# Designing an antibody Fv against a Bacteroidales winged helix-turn-helix domain-containing protein

Target (residues written without a prefix): MEQVLIGQNAGIIWHILNGKKSVEVAHLKKESKLSEAEFWAAIGWLSKEDKLTFSTEKVGKKTVKTYSLKD

Starting Fv (heavy chain H: and light chain L:, each numbered sequentially): VH: QVQLVQSGAEVKKPGASVKVSCKASGYTKTSNYFNWMRQAPGQGLEWMGWISSSKGELTYADKFQGRVTFTLDTSISTAYMELSRLRSDDTAVYYCARARKFAGIMIAFKWGQGTLVTVSS VL: DVVMTQSPLSLPVTLGQPASISCRSSQSLVASYGFQALHWYLQKPGQSPQLLIYLGFWELWGVPDRFSGSGSGTDFTLKISRVEAEDVGVYYCMQSLYEPFTFGQGTKLEIK

Here is the predicted structure of the unmutated complex.
């Protein structure tokens, strides 16, 4: 059950990212509607599966962190 | 967006071979699988197999095992499908498609325009 | 091989009315983590197939929200809430859990 939930939550994130170049982490978390713990567990699952590219960039004074899909 | 451009139509005699190319362009780094399908005139779709651009793995549908060969030229982002010992019932439009695999499930997101191969005696 | 059976095979619909297409598989399409390995494609006249819905219910970006997928296990449905002229074509379901991957026979949607 817990492992199934983590996988399903990873699917939600994968779907949100699918077809986009990148998504800011804060927006991704909000759009997923997952709790903090659920979100990072799902990110961990996708990262272990080598499905994510992480990037950091500055926009004005702010540092923007993004995820995008890789194969 | 990923674009897939296939080679032009071909007319072949029974017993010959055909090689169809599929060139990927645009934003390609999120899809590492080429799937091949075909569609006989007025008929449904038939899966022929896939090849992975990242690992060199491939699978042929059993029906085509021994007659089909998939290859890649990664330097020009082009996949190839060669079908040998052609028969009249191989007349079809041949499609390539770029796909992603998620949770072990292959999902074809973008298809090429198709290549008509006509086999006539 | 997994047999995919669509109904109806011919679907004349009045413009603006709903449409529903059924797809049944000969084996369960439930994969790891409960994902449904069932996808819907539309082939418009003279065009190659385009993906509408993957994993049973996920709409591809850019697909109108009038399209929805539902179902589980062996029984799946594609619904169009209000058919538009651009929806004309042949709809295929496809499974990609068991090799060889297989398609339904197609459902030809026409405006009557």
């Amino acid at each position: 059950m817990e492992q199934v939930l983590i996988g399903q939550n990873a699917g939600i994130i994968w779907h949100i990212l699918n077809g986009k170049k990148s998504v800011e982490v804060a927006h991704l978390k909000k759009e997923s509607k997952l709790s903090e713990a659920e979100f990072w567990a799902a990110i961990g699952w996708l990262s272990k599966e080598d499905k994510l590219t992480f990037s950091t960039e500055k926009v004005g004074k702010k540092t923007v962190k993004t995820y995008s899909l890789k194969d | 967006q990923v674009q897939l451009v296939q080679s032009g139509a071909e007319v072949k005699k029974p017993g010959a071979s055909v090689k169809v190319s599929c060139k990927a362009s645009g934003y390609t780094k999120t899809s590492n699988y080429f799937n091949w399908m075909r569609q006989a005139p007025g008929q449904g779709l038939e899966w022929m197999g896939w090849i992975s651009s990242s690992k060199g793995e491939l699978t042929y549908a059993d029906k085509f095992q021994g007659r089909v060969t998939f290859t890649l030229d990664t330097s020009i982002s082009t996949a190839y499908m060669e079908l040998s010992r052609l028969r009249s019932d191989d007349t079809a439009v041949y499609y390539c498609a770029r796909a992603r695999k998620f949770a072990g499930i292959m999902i074809a997101f973008k298809w090429g325009q198709g290549t008509l191969v006509t086999v006539s005696s | 091989d997994v047999v995919m059976t669509q109904s109806p095979l011919s679907l004349p619909v009045t413009l603006g009315q709903p449409a529903s297409i059924s797809c049944r598989s000969s084996q369960s399409l439930v994969a790891s983590y409960g994902f449904q390995a069932l996808h819907w494609y539309l082939q418009k006249p003279g065009q190659s197939p385009q993906l509408l819905i993957y994993l049973g219910f996920w709409e591809l970006w850019g697909v109108p929200d009038r399209f929805s997928g539902s179902g589980s296990g062996t029984d799946f449905t594609l619904k169009i809430s209000r058919v538009e002229a651009e929806d004309v074509g042949v709809y295929y379901c496809m499974q990609s859990l068991y090799e060889p991957f297989t398609f339904g026979q197609g459902t030809k949607l026409e405006i009557k």

All structures and binding outcomes here are computed predictions, with no measurements behind them.

## Candidate 1: F to L at position L:35

Q: Is this variant a weaker or stronger partner for the target?

A: Weaker than the starting design, the prediction suggests. In CDR-L1, L:F35 lies against the target's helical G7 and G11, while the leucine variant cannot be placed reliably. Glycines leave a helix's backbone exposed, which may suit a flat ring better than a branched side chain.

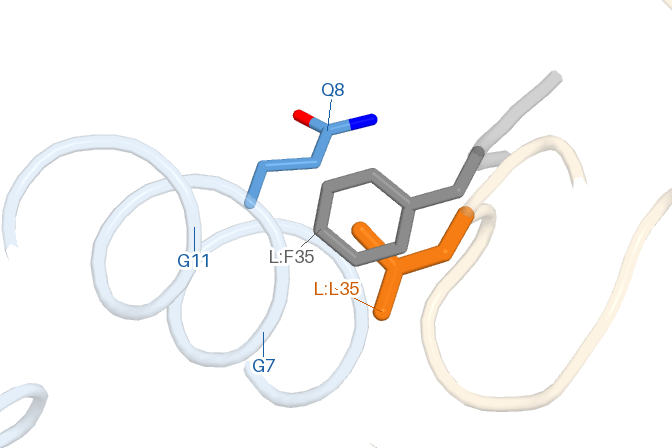
F to L at L:35, old side chain gray and new orange, with target G7, Q8 and G11 in blue. These views use one predicted model apiece and draw its polar contacts as dashes; a bond that most other predictions lack is treated as absent in the text.

## Candidate 2: R to G at H:100, Y to F at L:33, L to Q at L:60

Q: Do these swaps leave binding unchanged?

A: No, predicted binding goes down. In CDR-H3, glycine gives up arginine's packing against W14 and hydrogen bond to N18. L:F33 keeps its packing but lacks the hydrogen bond to W45, and L:60 grazes N18 either way. Losing the arginine may cost most, though it is not tested alone.

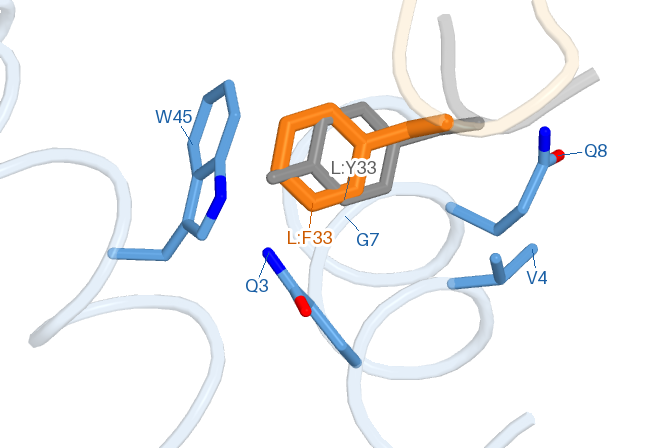
Y to F at L:33, with target Q3, V4 and W45.

## Candidate 3: F to Q at H:102, Y to T at L:33

Q: What's the binding verdict on this pair?

A: Unfavorable: much weaker predicted binding. H:F102 rests against G11, W14 and W45, and L:Y33 against Q3, V4, G7 and W45. Smaller polar residues probably cover this largely nonpolar surface poorly, but the variant's position is uncertain.

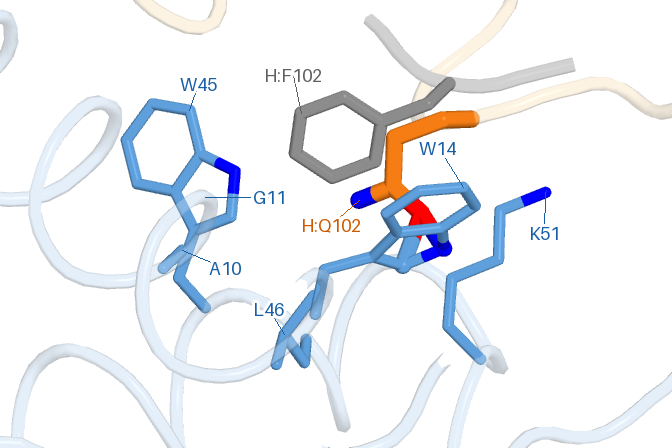
F to Q at H:102, with target G11, W14 and W45.

## Candidate 4: F to Q at H:102, G to E at L:34

Q: Does this variant hold the target more tightly?

A: Seemingly not; its modelled grip loosens greatly, and no dependable arrangement emerges. Glutamate adds bulk and charge where L:G34 skims Q8. The swap shared with candidate 3 points to the ring of H:F102 as important, without proving it.

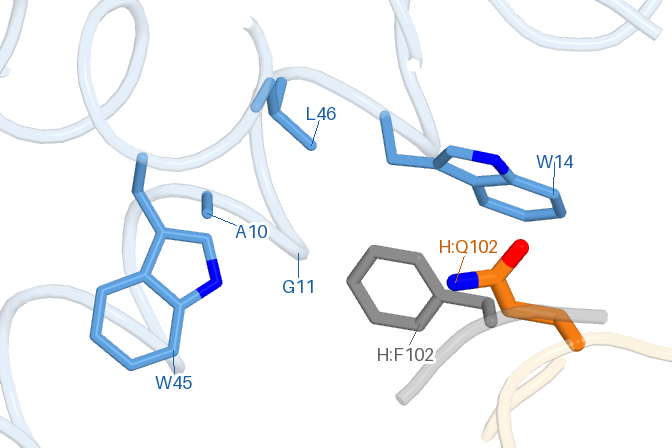
F to Q at H:102, with target A10, W14 and W45.

## Candidate 5: Y to L at position L:33

Q: Does this swap impair binding?

A: No; predicted binding stays about level, and the starting design is kept. Leucine loses contact with Q3 and G7 and the hydrogen bond to W45, but retains packing against V4 and W45 and the backbone hydrogen bond to Q8. A sizeable hydrophobic side chain seems sufficient here.

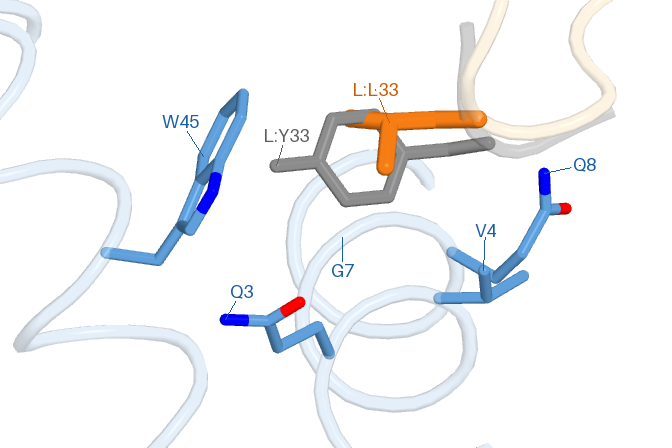
Y to L at L:33, with target V4, Q8 and W45.

## Candidate 6: K to E at position H:101

Q: Does glutamate make a weaker or stronger partner?

A: Stronger, by prediction. The backbone hydrogen bond to K51 remains, and glutamate adds a salt bridge to that lysine. Replacing a like charge with an opposite one plausibly explains the gain. This becomes the best design so far.

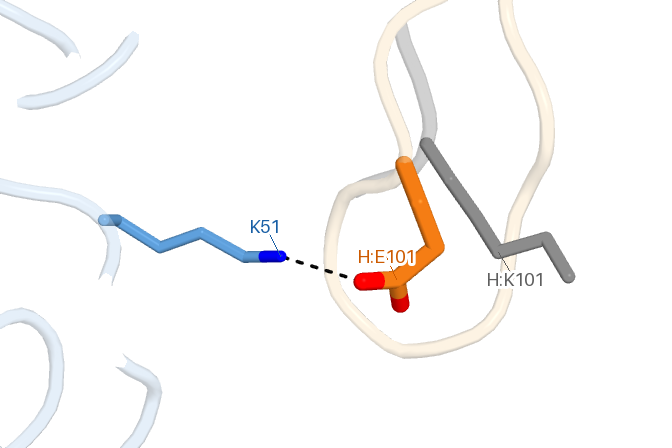
K to E at H:101, with target K51.

## Candidate 7: R to Y at H:100, W to Q at L:58

Q: Does this pair leave binding unchanged?

A: No, computed binding falls sharply. H:R100 contacts W14, L69 and N18, while L:W58 in CDR-L2 covers G11, I12 and H15. The new contacts are uncertain; losing either arginine's flexible reach or tryptophan's broad face could be responsible.

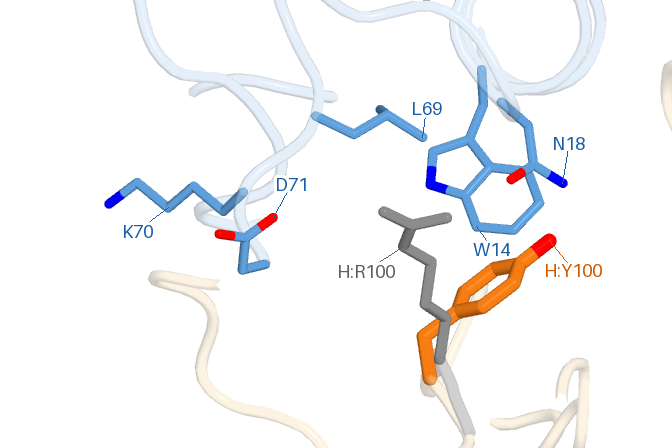
R to Y at H:100, overlaid on the earlier design's pose, with target W14, N18 and L69.

## Candidate 8: E to D at H:101, F to H at L:35, W to D at L:58

Q: What's the verdict on these swaps?

A: Unfavorable: far weaker expected binding, with no trustworthy placement. The shorter H:D101 may reach K51 less easily, and L:D58 puts a charge where tryptophan covers hydrophobic I12. Neither effect can be separated from that of the more polar ring at L:35.

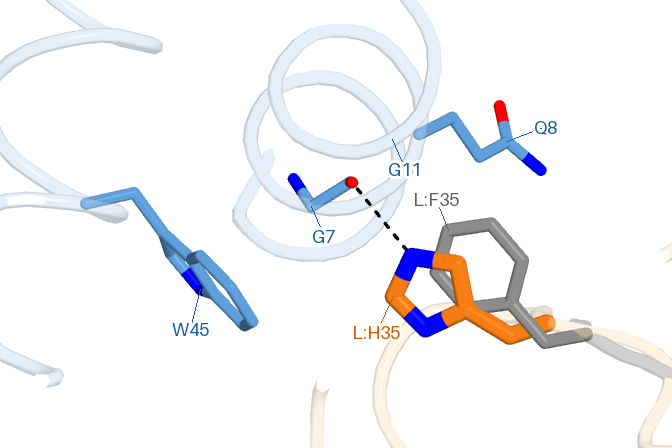
F to H at L:35, with target G7, Q8 and G11.

## Candidate 9: F to H at L:35, W to Y at L:58

Q: Does this variant hold on more tightly?

A: Seemingly not; its predicted grip stays similar, so neither swap is kept. L:H35 leaves G11 but touches G7 and hydrogen-bonds to its backbone. L:Y58 keeps H15 and trades its other packing for a hydrogen bond to I12's backbone. Elsewhere, H:R98 gains a salt bridge with D71, and L:Y33 loses its hydrogen bond to W45. Gains and losses may cancel.

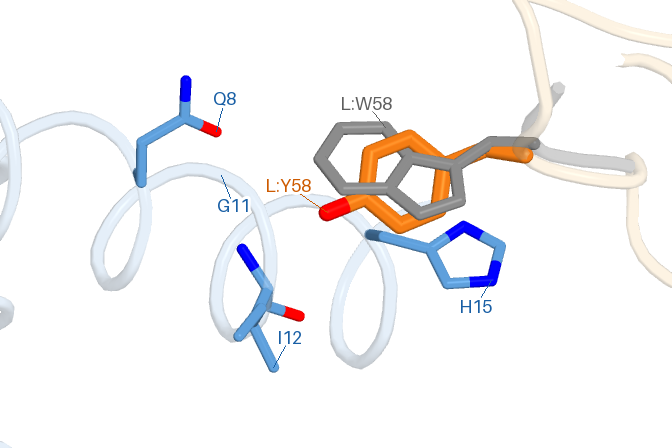
W to Y at L:58, with target G11, I12 and H15.

## Candidate 10: Y to Q at position L:33

Q: Does glutamine impair binding?

A: Yes, predicted binding is impaired. Glutamine keeps the backbone bond to Q8 and packing against W45, but loses Q3, V4, G7 and the hydrogen bond to W45. L:F35 newly touches Q8. Since the tolerated leucine retains V4, hydrophobic contact there probably matters.

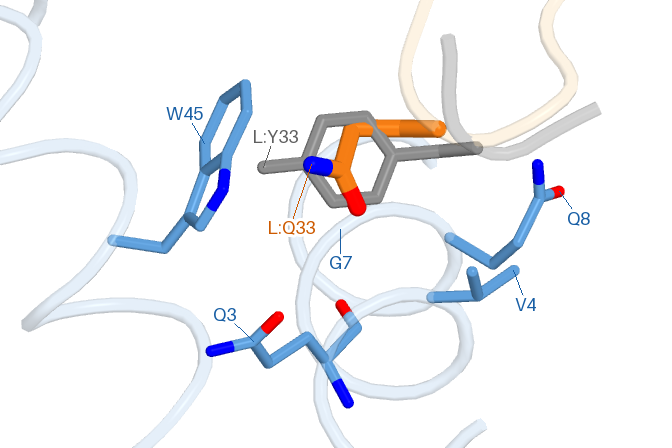
Y to Q at L:33, with target V4, Q8 and W45.

## Candidate 11: S to R at H:54, R to K at H:100, Y to Q at L:98

Q: Is this variant a weaker or stronger partner?

A: Stronger, as modelled, and all three swaps carry forward. Lysine preserves the W14 and N18 contacts, leaves L69, and meets D71, hydrogen-bonding to its backbone. H:K29 also reaches D71. Neither H:54 nor L:98 makes lasting contact before or after, so lysine is the likeliest contributor, though unproven.

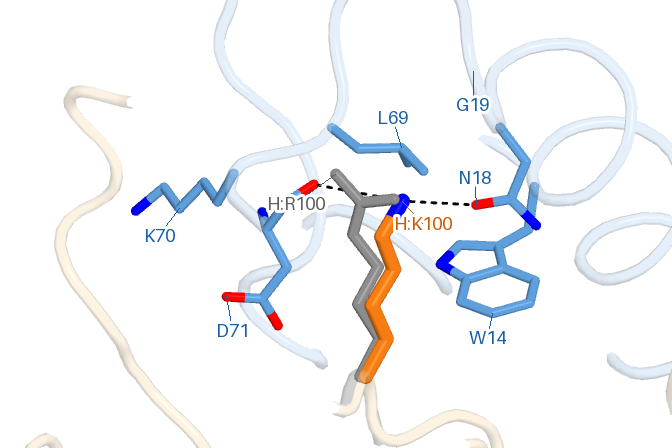
R to K at H:100, with target W14, N18 and D71.

## Candidate 12: R to N at H:54, K to R at H:100, Y to F at L:54

Q: Do these swaps leave binding unchanged?

A: No, predicted binding drops steeply. Framework residue L:54 still lies against W14 and H15 but, without its hydroxyl, loses hydrogen bonds to H15 and N18. H:100 returns from D71 to L69, and H:54 remains unengaged. Elsewhere, H:K29 loses K70 and H:F102 loses A10, while L:E59 gains a backbone bond to H15. The missing hydroxyl plausibly compounds the loss of lysine.

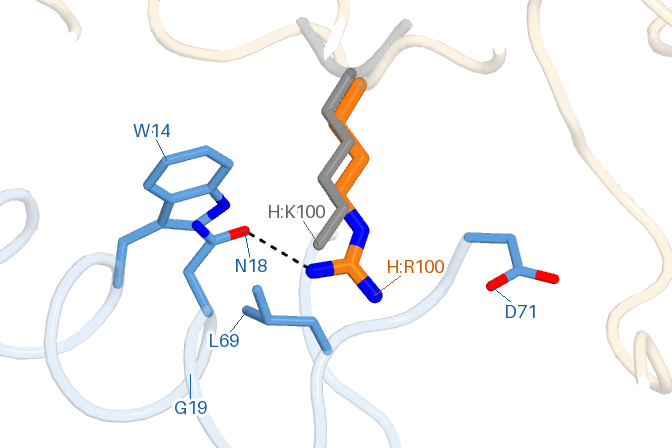
K to R at H:100, with target W14, N18 and L69.

## Candidate 13: S to Y at position H:31

Q: What's the binding verdict on tyrosine here?

A: Unfavorable: weaker computed binding. This CDR-H1 serine only brushes D71, whereas tyrosine settles against K70. The contacts do not explain the decline.

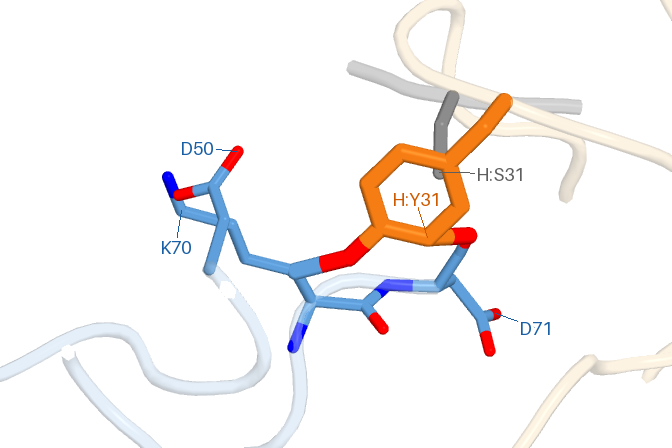
S to Y at H:31, with target K70 and D71.

## Candidate 14: F to Q at H:109, F to K at L:57

Q: Does this variant grip more tightly?

A: The prediction says yes, making it the best design so far. H:Q109 exchanges packing against W14 and N18 for a hydrogen bond to N18, a natural partner for an amide. L:K57 grazes Q8, where phenylalanine makes no stable contact. H:T30 gains K70 as H:K29 releases K70 and D71. The new bond may help, but neither swap is tested alone.

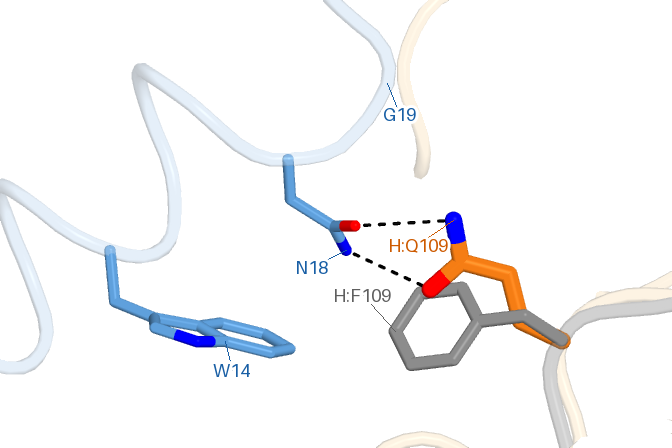
F to Q at H:109, with target W14 and N18.

## Candidate 15: T to Y at H:30, G to D at L:34

Q: Does this pair impair binding?

A: No; expected binding is about the same, and the pair is not adopted. H:Y30 keeps K70 but replaces threonine's hydrogen bond to D71 with packing. L:D34 meets V4 where glycine skims Q8, and H:K100 gains a salt bridge with D71. Added contacts need not bring a net gain.

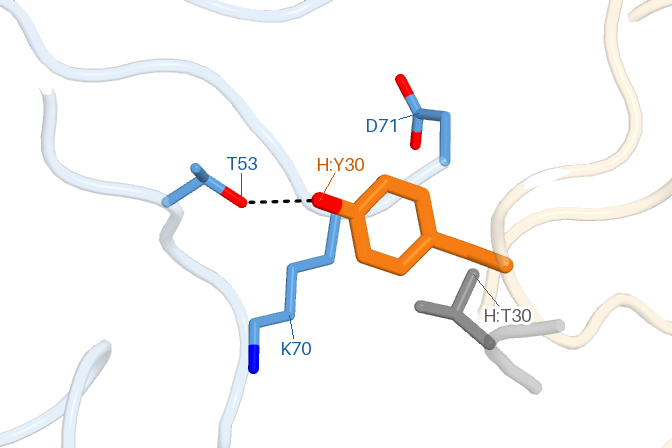
T to Y at H:30, with target K70 and D71.

## Candidate 16: I to L at H:107, F to L at L:35

Q: Do these leucines make a weaker or stronger partner?

A: Weaker, according to the prediction. H:107 touches W14 either way, but L:35 loses its hold on G7, Q8 and G11. Together with candidate 1, this suggests that the missing ring is responsible.

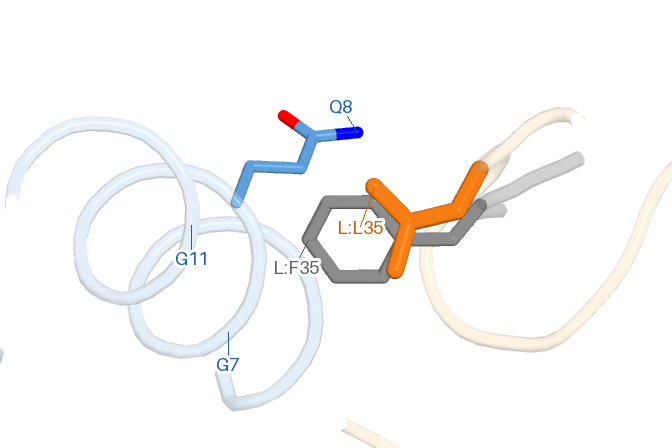
F to L at L:35, with target G7, Q8 and G11.

## What this target wants from a binder

Candidate 14 is the best overall, predicted to bind far better than the start, with a confidently modelled interface. It carries H:R54, H:K100, H:E101, H:Q109, L:K57 and L:Q98.

Final design: VH: QVQLVQSGAEVKKPGASVKVSCKASGYTKTSNYFNWMRQAPGQGLEWMGWISSRKGELTYADKFQGRVTFTLDTSISTAYMELSRLRSDDTAVYYCARAKEFAGIMIAQKWGQGTLVTVSS VL: DVVMTQSPLSLPVTLGQPASISCRSSQSLVASYGFQALHWYLQKPGQSPQLLIYLGKWELWGVPDRFSGSGSGTDFTLKISRVEAEDVGVYYCMQSLQEPFTFGQGTKLEIK

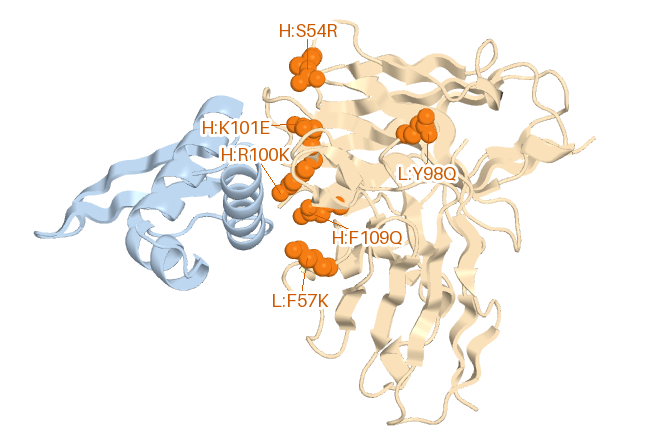
The final complex, target pale blue and binder pale orange, with side chains changed from the start as orange spheres.

The predictions favor rings against the target's helices: H:F102 at W14 and W45, L:F35 over G7 and G11, and L:W58 at I12 and H15. Histidine at L:35 and tyrosine at L:58 are tolerated together, and L:33 accepts tyrosine or leucine against V4 and W45.

Around this core they favor polar partners, most clearly H:E101 opposite K51. Evidence from grouped swaps also supports H:K100 at N18 and D71, H:Q109 at N18, and the hydroxyl of L:Y54 at H15 and N18.

They disfavor leucine at L:35, glutamine at L:33 and tyrosine at H:31, and, in the combinations tried, polar nonaromatic residues at H:102 or L:58.